# Fitting a nanobody to a bacterial UPF0033 domain

How does a binder grip a surface that is partly greasy and partly polar? The target, a bacterial UPF0033 domain-containing protein, poses this problem. Its P18, M19, M21, V22 and W53 offer hydrophobic packing, but beside them lie K23, S25, Q26, D49 and K55, which are costly to bury without polar partners.

All the structures and binding effects described here are calculated, not measured.

Target sequence: MSDITPDLELDLRGLLCPMPMVKVSQNISSVPVGGVIRAIATDAGAMADIPAWAKSTGNELLQAEQVDSEYVFLVKRVK

Starting nanobody: QVQLQESGGGLVQAGGSLRLSCAASAAISSFDFIGWYRQAPGKERAAAAAAFFNGDTFAADSVKGRFTISRDNAKNTVYLQMNSLKPEDTAVYYCAAVLDVDDGEGYWGQGTQVTVSS

Here is the predicted structure of the unmutated complex.
Amino acid sequence: MSDITPDLELDLRGLLCPMPMVKVSQNISSVPVGGVIRAIATDAGAMADIPAWAKSTGNELLQAEQVDSEYVFLVKRVK
Amino acid sequence: QVQLQESGGGLVQAGGSLRLSCAASAAISSFDFIGWYRQAPGKERAAAAAAFFNGDTFAADSVKGRFTISRDNAKNTVYLQMNSLKPEDTAVYYCAAVLDVDDGEGYWGQGTQVTVSS
Repeated sequence: MSDITPDLELDLRGLLCPMPMVKVSQNISSVPVGGVIRAIATDAGAMADIPAWAKSTGNELLQAEQVDSEYVFLVKRVK
Repeated sequence: QVQLQESGGGLVQAGGSLRLSCAASAAISSFDFIGWYRQAPGKERAAAAAAFFNGDTFAADSVKGRFTISRDNAKNTVYLQMNSLKPEDTAVYYCAAVLDVDDGEGYWGQGTQVTVSS
């Protein structure tokens, strides 16, 4: 478990693709540059979508981890 | 309620090109997200390329530089131009859209098959 304190927490549980990725994308501008979003999803597709989105858009994926039936992401806004 | 209809799939030789179309029943200029997912045999469906309302675009590493997403707002149609096709691009390609992220639902087409022969 990371000890990074997020600037924004998003509860994406119950949302199906593409919604977890879309919500992270829309909220990344709500944190300052260098700020961190923690997102929690239950759709397995998020483990493909969110890391790919971060890489493609130049944001930094600090963590992507499965805990039981949930998927936890830490995404840092780069610009 | 938004309806999405894909077309343009088919059989193509490796190294070839194909353009997929996704016609929407609503104005695509108002969508928060529209893009293409693909599902190869035995694999999970994953995003290939997409466009967000703010103008950002996304492409998976496996297709970066080869696939280009574009739109024609007058025709309510989104295109996926697929160049330099490889056998591993063989998949059912789905158009997916989110009209308003606050609705909590995405919309999906029925899919179009792309088969790339070696």

Numbering runs sequentially along each chain, rather than by an antibody scheme. Mutations are always in the binder, and the residues they contact are the target's. Each candidate is built on the incumbent, the best design so far, and its mutations carry forward only if it improves on that design.

## Candidate 1

Binder F33 in CDR1 rests on target P18, M21 and V22; F58 in CDR2 on A52, W53 and S56; and V101 in CDR3 on M19, V22, K23 and Q26. What happens to affinity with F33L, F58Y and V101Y?

Prediction: It falls.

No reliable pose emerges. Reshaping these packing residues together may spoil the fit, but none can be singled out.

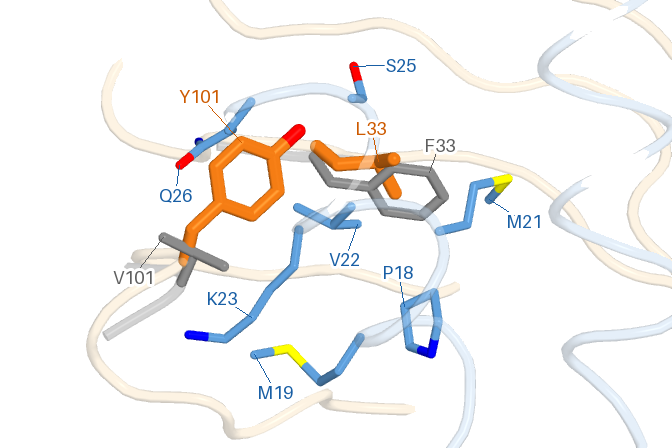
V101Y and F33L laid onto the incumbent's pose near target P18, M19 and V22, with old side chains gray, new ones orange and target residues blue. Here and below, any dashes link polar atoms that lie close in one sampled model; the text follows the consensus of the predictions, so the two can differ.

## Candidate 2

Binder F52 in CDR2 lies against target V22, S25 and W53, while V101 covers M19 through Q26. True or false: with F52Y and V101I, the binder holds less well than the incumbent.

Prediction: True, it binds less well.

The pose is uncertain, leaving open whether the added hydroxyl or the added methyl is responsible.

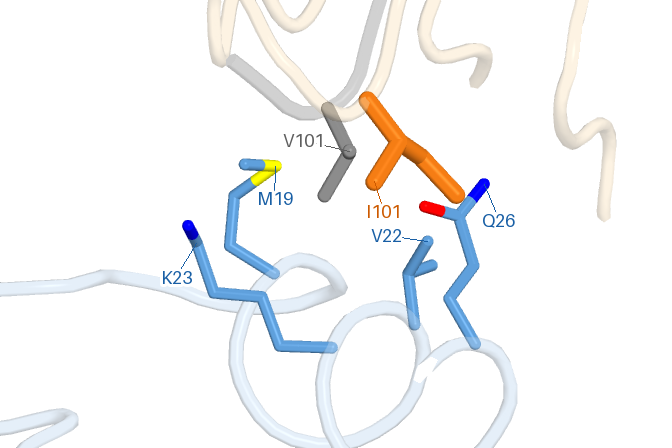
V101I overlaid on the incumbent's pose, beside target M19, V22, K23 and Q26.

## Candidate 3

Binder F33 covers the target's P18 patch, and the backbone of A59 in CDR2 hydrogen-bonds to S56. What is the verdict on F33Y with A59S?

Prediction: Unfavorable, with weaker binding.

Both positions keep their contacts, but binder D32 loses its hydrogen bond to Q26. The new hydroxyls find no target partner, so they may add a desolvation cost without repaying it.

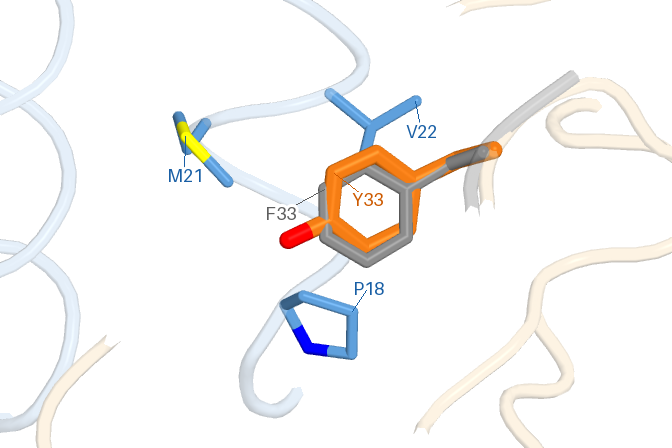
F33Y against target P18, M21 and V22.

## Candidate 4

Binder T57 grazes target S56 and T57, F58 sits against W53, and V98 in CDR3 meets P18 and M19. Can a candidate with T57L, F58W and V98M out-bind the incumbent?

Prediction: No, it falls short.

Every replacement is larger, so crowding is plausible, though there is no trustworthy pose to confirm it.

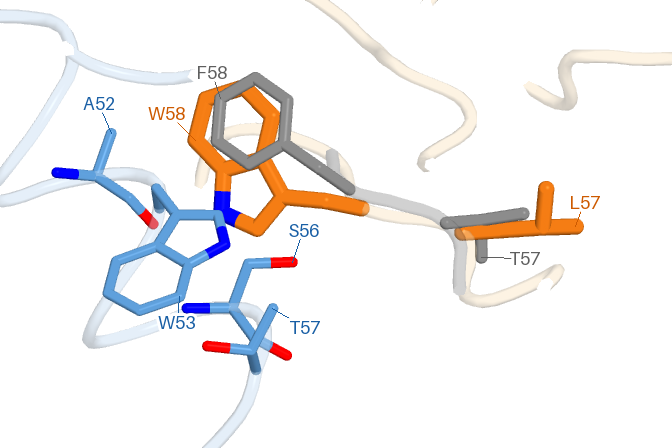
F58W and T57L placed on the incumbent's pose near target A52, W53, S56 and T57.

## Candidate 5

In CDR3, binder D102 only brushes target K23, and G104 only brushes M19. What affinity change is expected from D102E with G104N?

Prediction: An increase, so both mutations carry forward.

N104 packs against L15 and hydrogen-bonds to K23, while E102 stays peripheral. Hydrogen bonds also form from binder V101's backbone to K23 and from W108 to C17's backbone, although V98 leaves P18 and V101 leaves M19. Better polar pairing may explain the gain, which belongs to the mutations jointly.

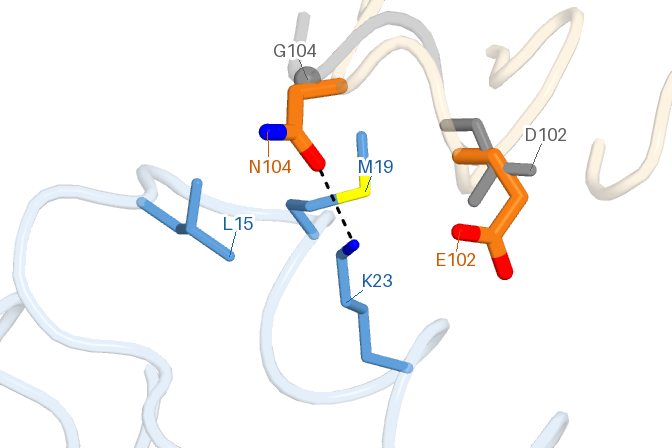
G104N and D102E near target L15, M19 and K23.

## Candidate 6

Binder F52 leans on target V22, S25 and W53, V98 on M19, and N104 on L15 and K23. Imagine the incumbent with F52N, V98I and N104Y. How would its affinity compare?

Prediction: Much lower.

The binder cannot be placed with confidence. Losing F52's broad hydrophobic face is one possible cause, and losing N104's amide is another.

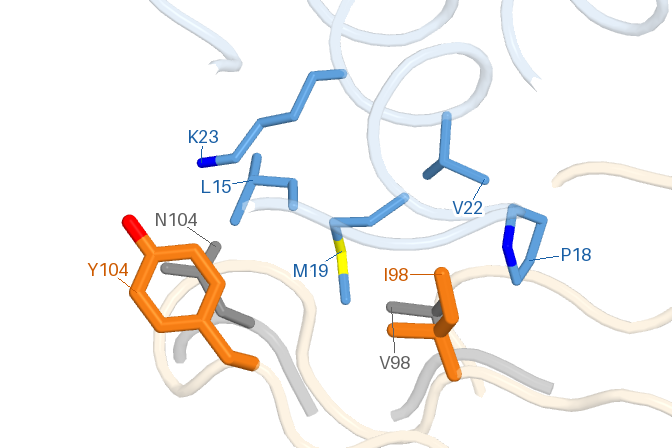
V98I and N104Y with target L15, P18, M19 and K23.

## Candidate 7

Binder T57 has no lasting contact, whereas F58 touches target A52, W53 and S56. What happens to affinity with T57D and F58I?

Prediction: It drops.

D57 finds no partner, and I58 reaches only S56. Binder F52 loses its packing as F53 takes over S25 and W53. Isoleucine, branched close to the backbone, may be the wrong shape here, though the new charge could also contribute.

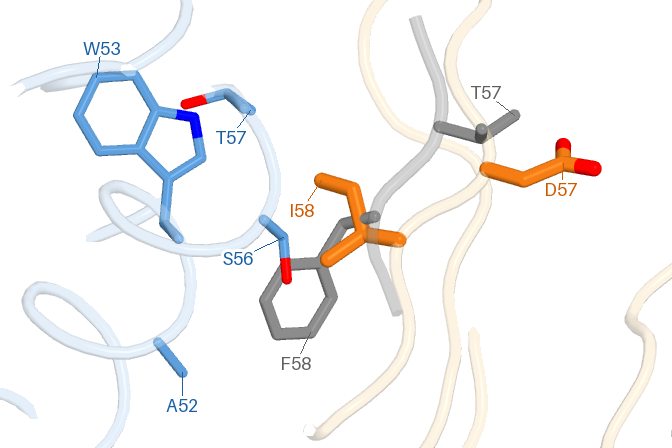
F58I and T57D beside target A52, W53, S56 and T57.

## Candidate 8

Binder A59 bonds to target S56 through its backbone, N104 engages L15 and K23, and G106 in CDR3 skims M19. True or false: A59Q, N104F and G106L weaken binding.

Prediction: True, binding is weaker.

Q59 keeps the backbone bond, F104 packs on L15 and M19, and L106 on P18 and M19. Binder E102 gains a salt bridge to K23, but the hydrogen bonds from positions 101, 104 and 108 disappear. The extra packing apparently fails to compensate.

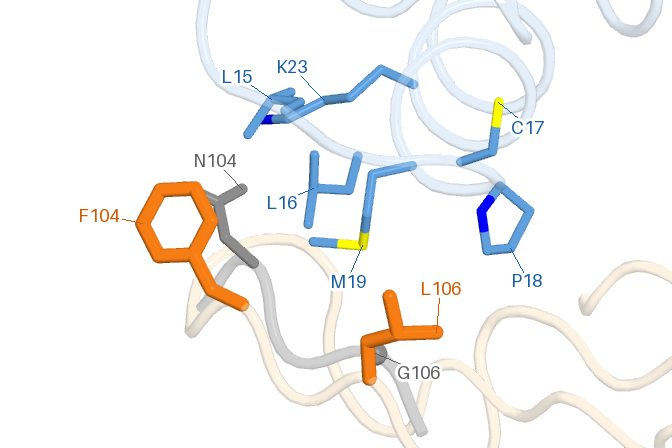
N104F and G106L near target L15, P18, M19 and K23.

## Candidate 9

Binder F58 presents its ring to target A52, W53 and S56. What is the verdict on F58L alone?

Prediction: Strongly favorable, and F58L joins the incumbent.

Leucine touches the same residues. Nearby, binder F52 trades V22 for M21, and D56 settles against target T57. The contacts alone do not explain so large a gain. Perhaps leucine, smaller than phenylalanine and branched farther out than isoleucine, lets CDR2 seat more comfortably.

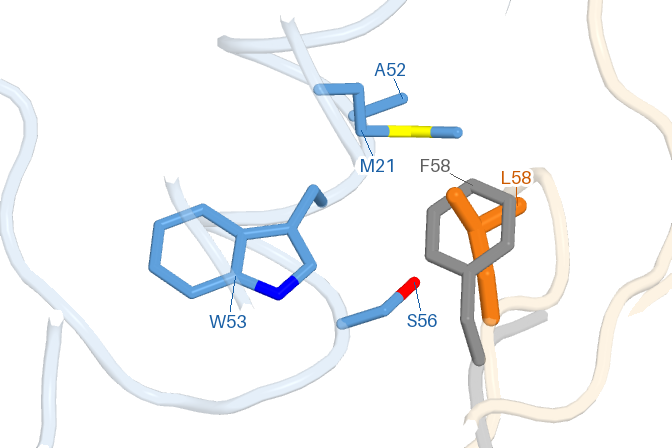
F58L among target M21, A52, W53 and S56.

## Candidate 10

Binder F53 and D103 make no persistent contact, and D56 rests on target T57. Can a candidate with F53G, D56E and D103T out-bind the incumbent?

Prediction: Yes, and all three mutations carry forward.

G53 and T103 stay off the target. E56 hydrogen-bonds to S25 and W53 and packs against W53 and T57, plausibly thanks to its longer reach. Binder N54 now bonds to S25's backbone and D32 to Q26, while CDR3 gives up some contacts. Glycine may help the loop turn, but no mutation is tested separately.

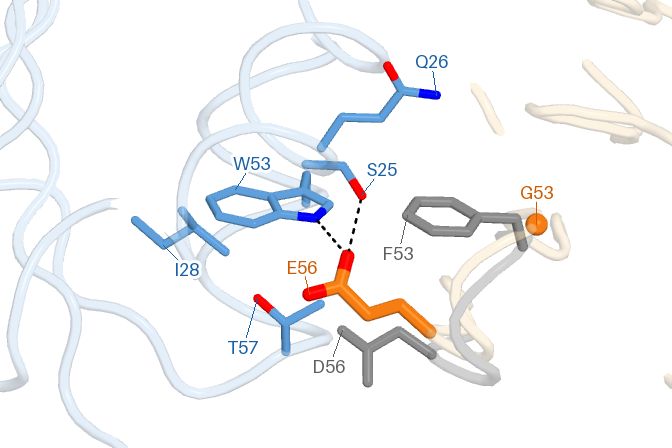
D56E and F53G near target S25, Q26, W53 and T57.

## Candidate 11

Binder F52 spans target M21, V22, S25 and W53, E56 bonds to S25 and W53, and V98 covers P18 and M19. What affinity change is expected from F52L, E56W and V98A?

Prediction: A large decrease.

L52 makes only glancing contact, W56 retains just T57, and A98 just M19. Binder L58 also slips off A52 and S56. New contacts from N104 seem unable to offset the loosened CDR2.

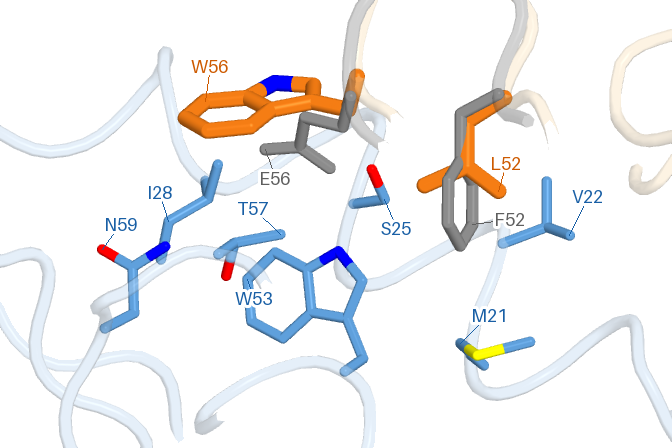
F52L and E56W near target V22, S25, W53 and T57.

## Candidate 12

Binder V101 lies against target M19, V22 and K23. Suppose V101L is the only difference. How would affinity compare?

Prediction: Roughly unchanged, so V101 stays.

Leucine also reaches Q26, and binder N104 engages L15 and K23, but E102 loses its salt bridge to K23. These shifts may cancel out.

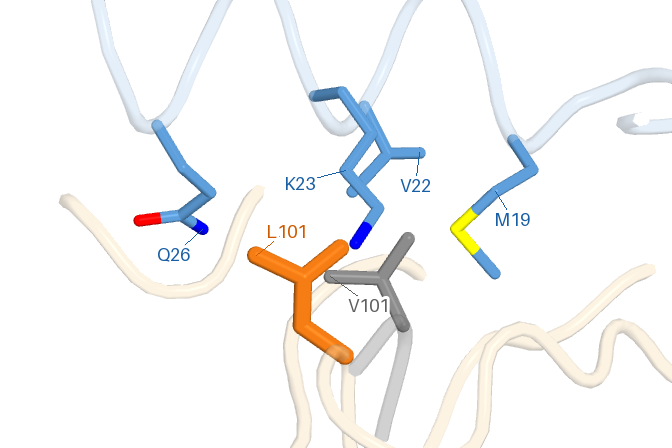
V101L beside target M19, V22, K23 and Q26.

## Candidate 13

Binder F33, F52 and V98 together cover target P18, M19, M21 and V22. What happens to affinity with F33S, F52L and V98R?

Prediction: It falls sharply.

No dependable pose is found. Removing aromatic rings while bringing a charge to a greasy patch probably undermines the hydrophobic center.

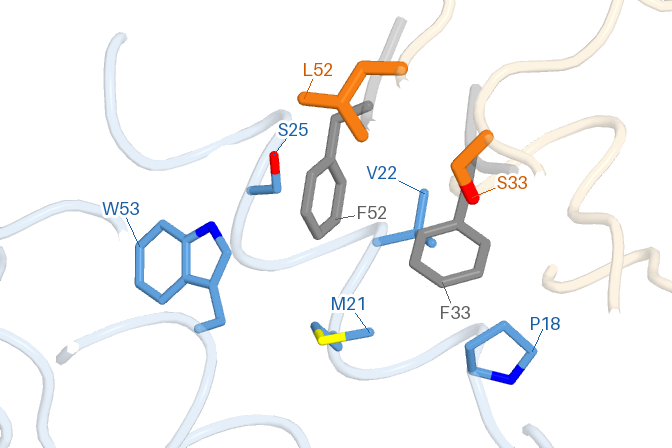
F52L and F33S superimposed on the incumbent's pose near target P18, M21, V22 and W53.

## Candidate 14

Binder D32 in CDR1 hydrogen-bonds to target Q26. True or false: D32G weakens binding.

Prediction: False, it binds about as well, and the incumbent keeps D32.

Glycine merely grazes V22, and CDR3 exchanges some contacts, with binder V101 reaching Q26. The lost bond appears dispensable, perhaps because water can replace it.

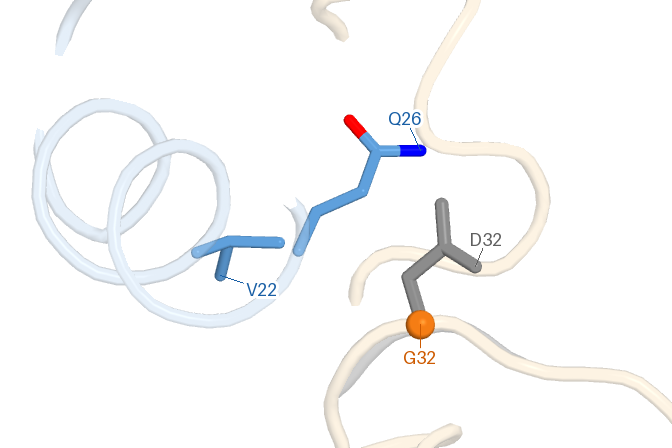
D32G near target V22 and Q26.

## Candidate 15

Binder F52 and L58 both pack against target W53, while G106 skims M19. What is the verdict on F52L, L58F and G106L?

Prediction: Very unfavorable, with much weaker binding.

L52 hardly reaches the target, F58 trades A52 for M21, and L106 meets P18. Binder N54 and E56 lose their bonds to S25. Swapping the ring and the leucine preserves CDR2's composition, but apparently not its fit.

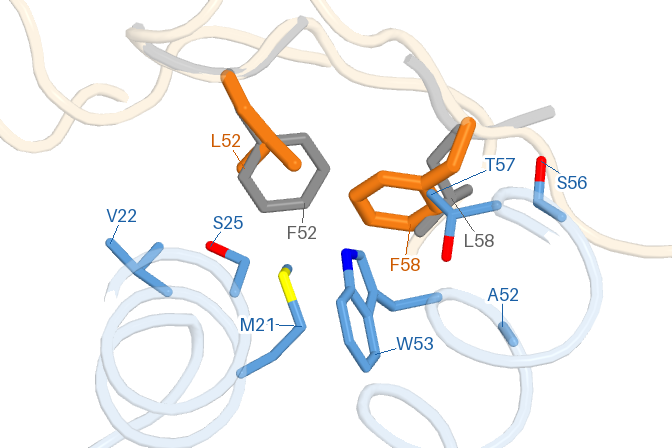
L58F and F52L near target M21, S25, A52 and W53.

## Candidate 16

Binder F33 and V98 share target P18, and L58 lies against A52, W53 and S56. Can a candidate with F33G, L58H and V98N out-bind the incumbent?

Prediction: No, it falls far short.

The pose is unresolved. Each mutation removes a hydrophobic side chain or makes it polar, which likely erodes the packing.

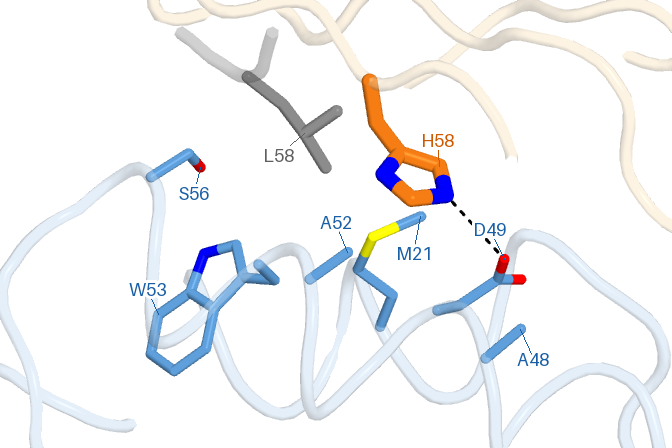
L58H near target M21, A52, W53 and S56.

## Candidate 17

Binder L58 sits against target W53, E102 forms a salt bridge with K23, and N104 grazes M19. What affinity change is expected from L58F, E102D and N104D?

Prediction: A large decrease.

D102 loses contact, though D104 takes over the salt bridge and packs on L15. F58 touches the same residues as leucine, yet binder F52 leaves M21 and N54 lets go of S25. Given candidate 9, the restored ring is the likeliest cause.

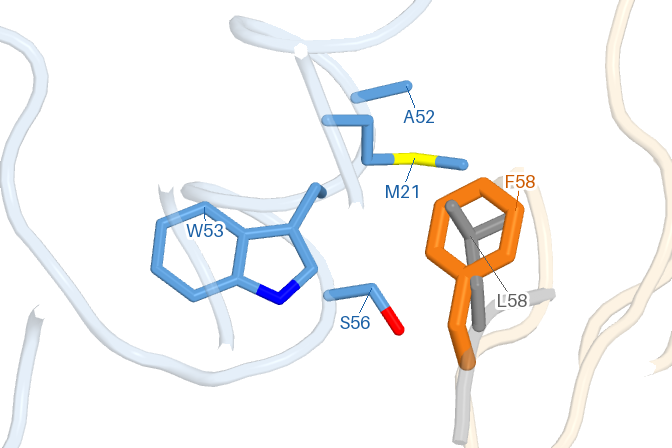
L58F beside target M21, A52, W53 and S56.

## Candidate 18

Binder N104 and G106 each touch target M19 only lightly. Picture the incumbent with N104S and G106K. How would its affinity compare?

Prediction: Lower.

S104 packs on M19, and K106 on L16 and M19, so the contacts do not explain the loss. Lysine may sit poorly on this greasy surface, or the loop may need glycine's flexibility.

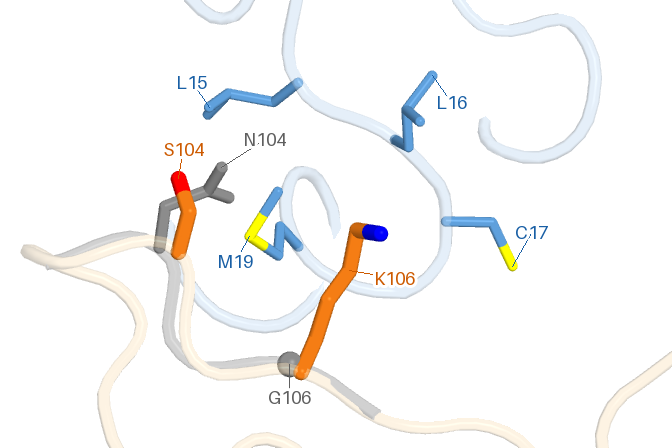
G106K and N104S near target L15, L16, C17 and M19.

## What this target wants

The best design is candidate 10, carrying F53G, D56E, F58L, D102E, D103T and G104N. It is predicted to bind far better than the starting nanobody, with a confidently modelled interface.

Final sequence: QVQLQESGGGLVQAGGSLRLSCAASAAISSFDFIGWYRQAPGKERAAAAAAFGNGETLAADSVKGRFTISRDNAKNTVYLQMNSLKPEDTAVYYCAAVLDVETNEGYWGQGTQVTVSS

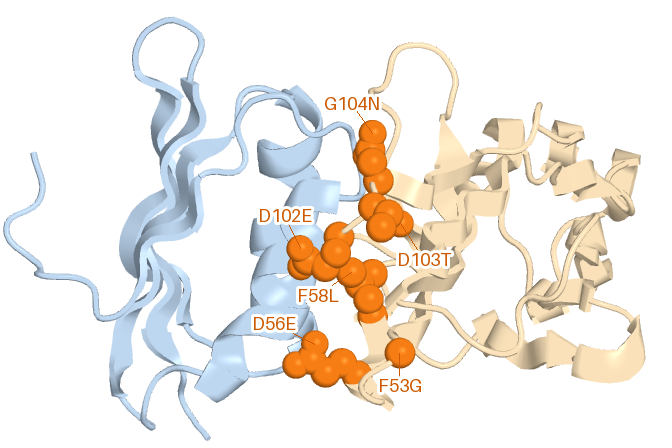
The final complex, with the target pale blue, the binder pale orange and side chains that differ from the start as orange spheres.

The predictions favor a closely fitted hydrophobic center: binder F33 and V98 over the target's P18 patch, F52 across M21, V22, S25 and W53, and L58 against A52, W53 and S56. Leucine at 58 has the clearest support. Every candidate altering 33, 52 or 98 does worse, though always alongside other mutations. Position 101 accepts valine or leucine.

Around that center, the favored design pairs polar groups: binder N54 with target S25, E56 with S25 and W53, and E102 with K23. Framework residues contribute too, with Y37 bonding to D49, D61 pairing with K55 and W108 bonding to C17's backbone, although these are never varied. Binder A59 holds S56 through its backbone, and D32's side chain appears optional.

The predictions argue against rings at 58, smaller side chains at 52, polar replacements in the hydrophobic center and added bulk at 104 or 106. On this surface, they reward fit more consistently than extra contact.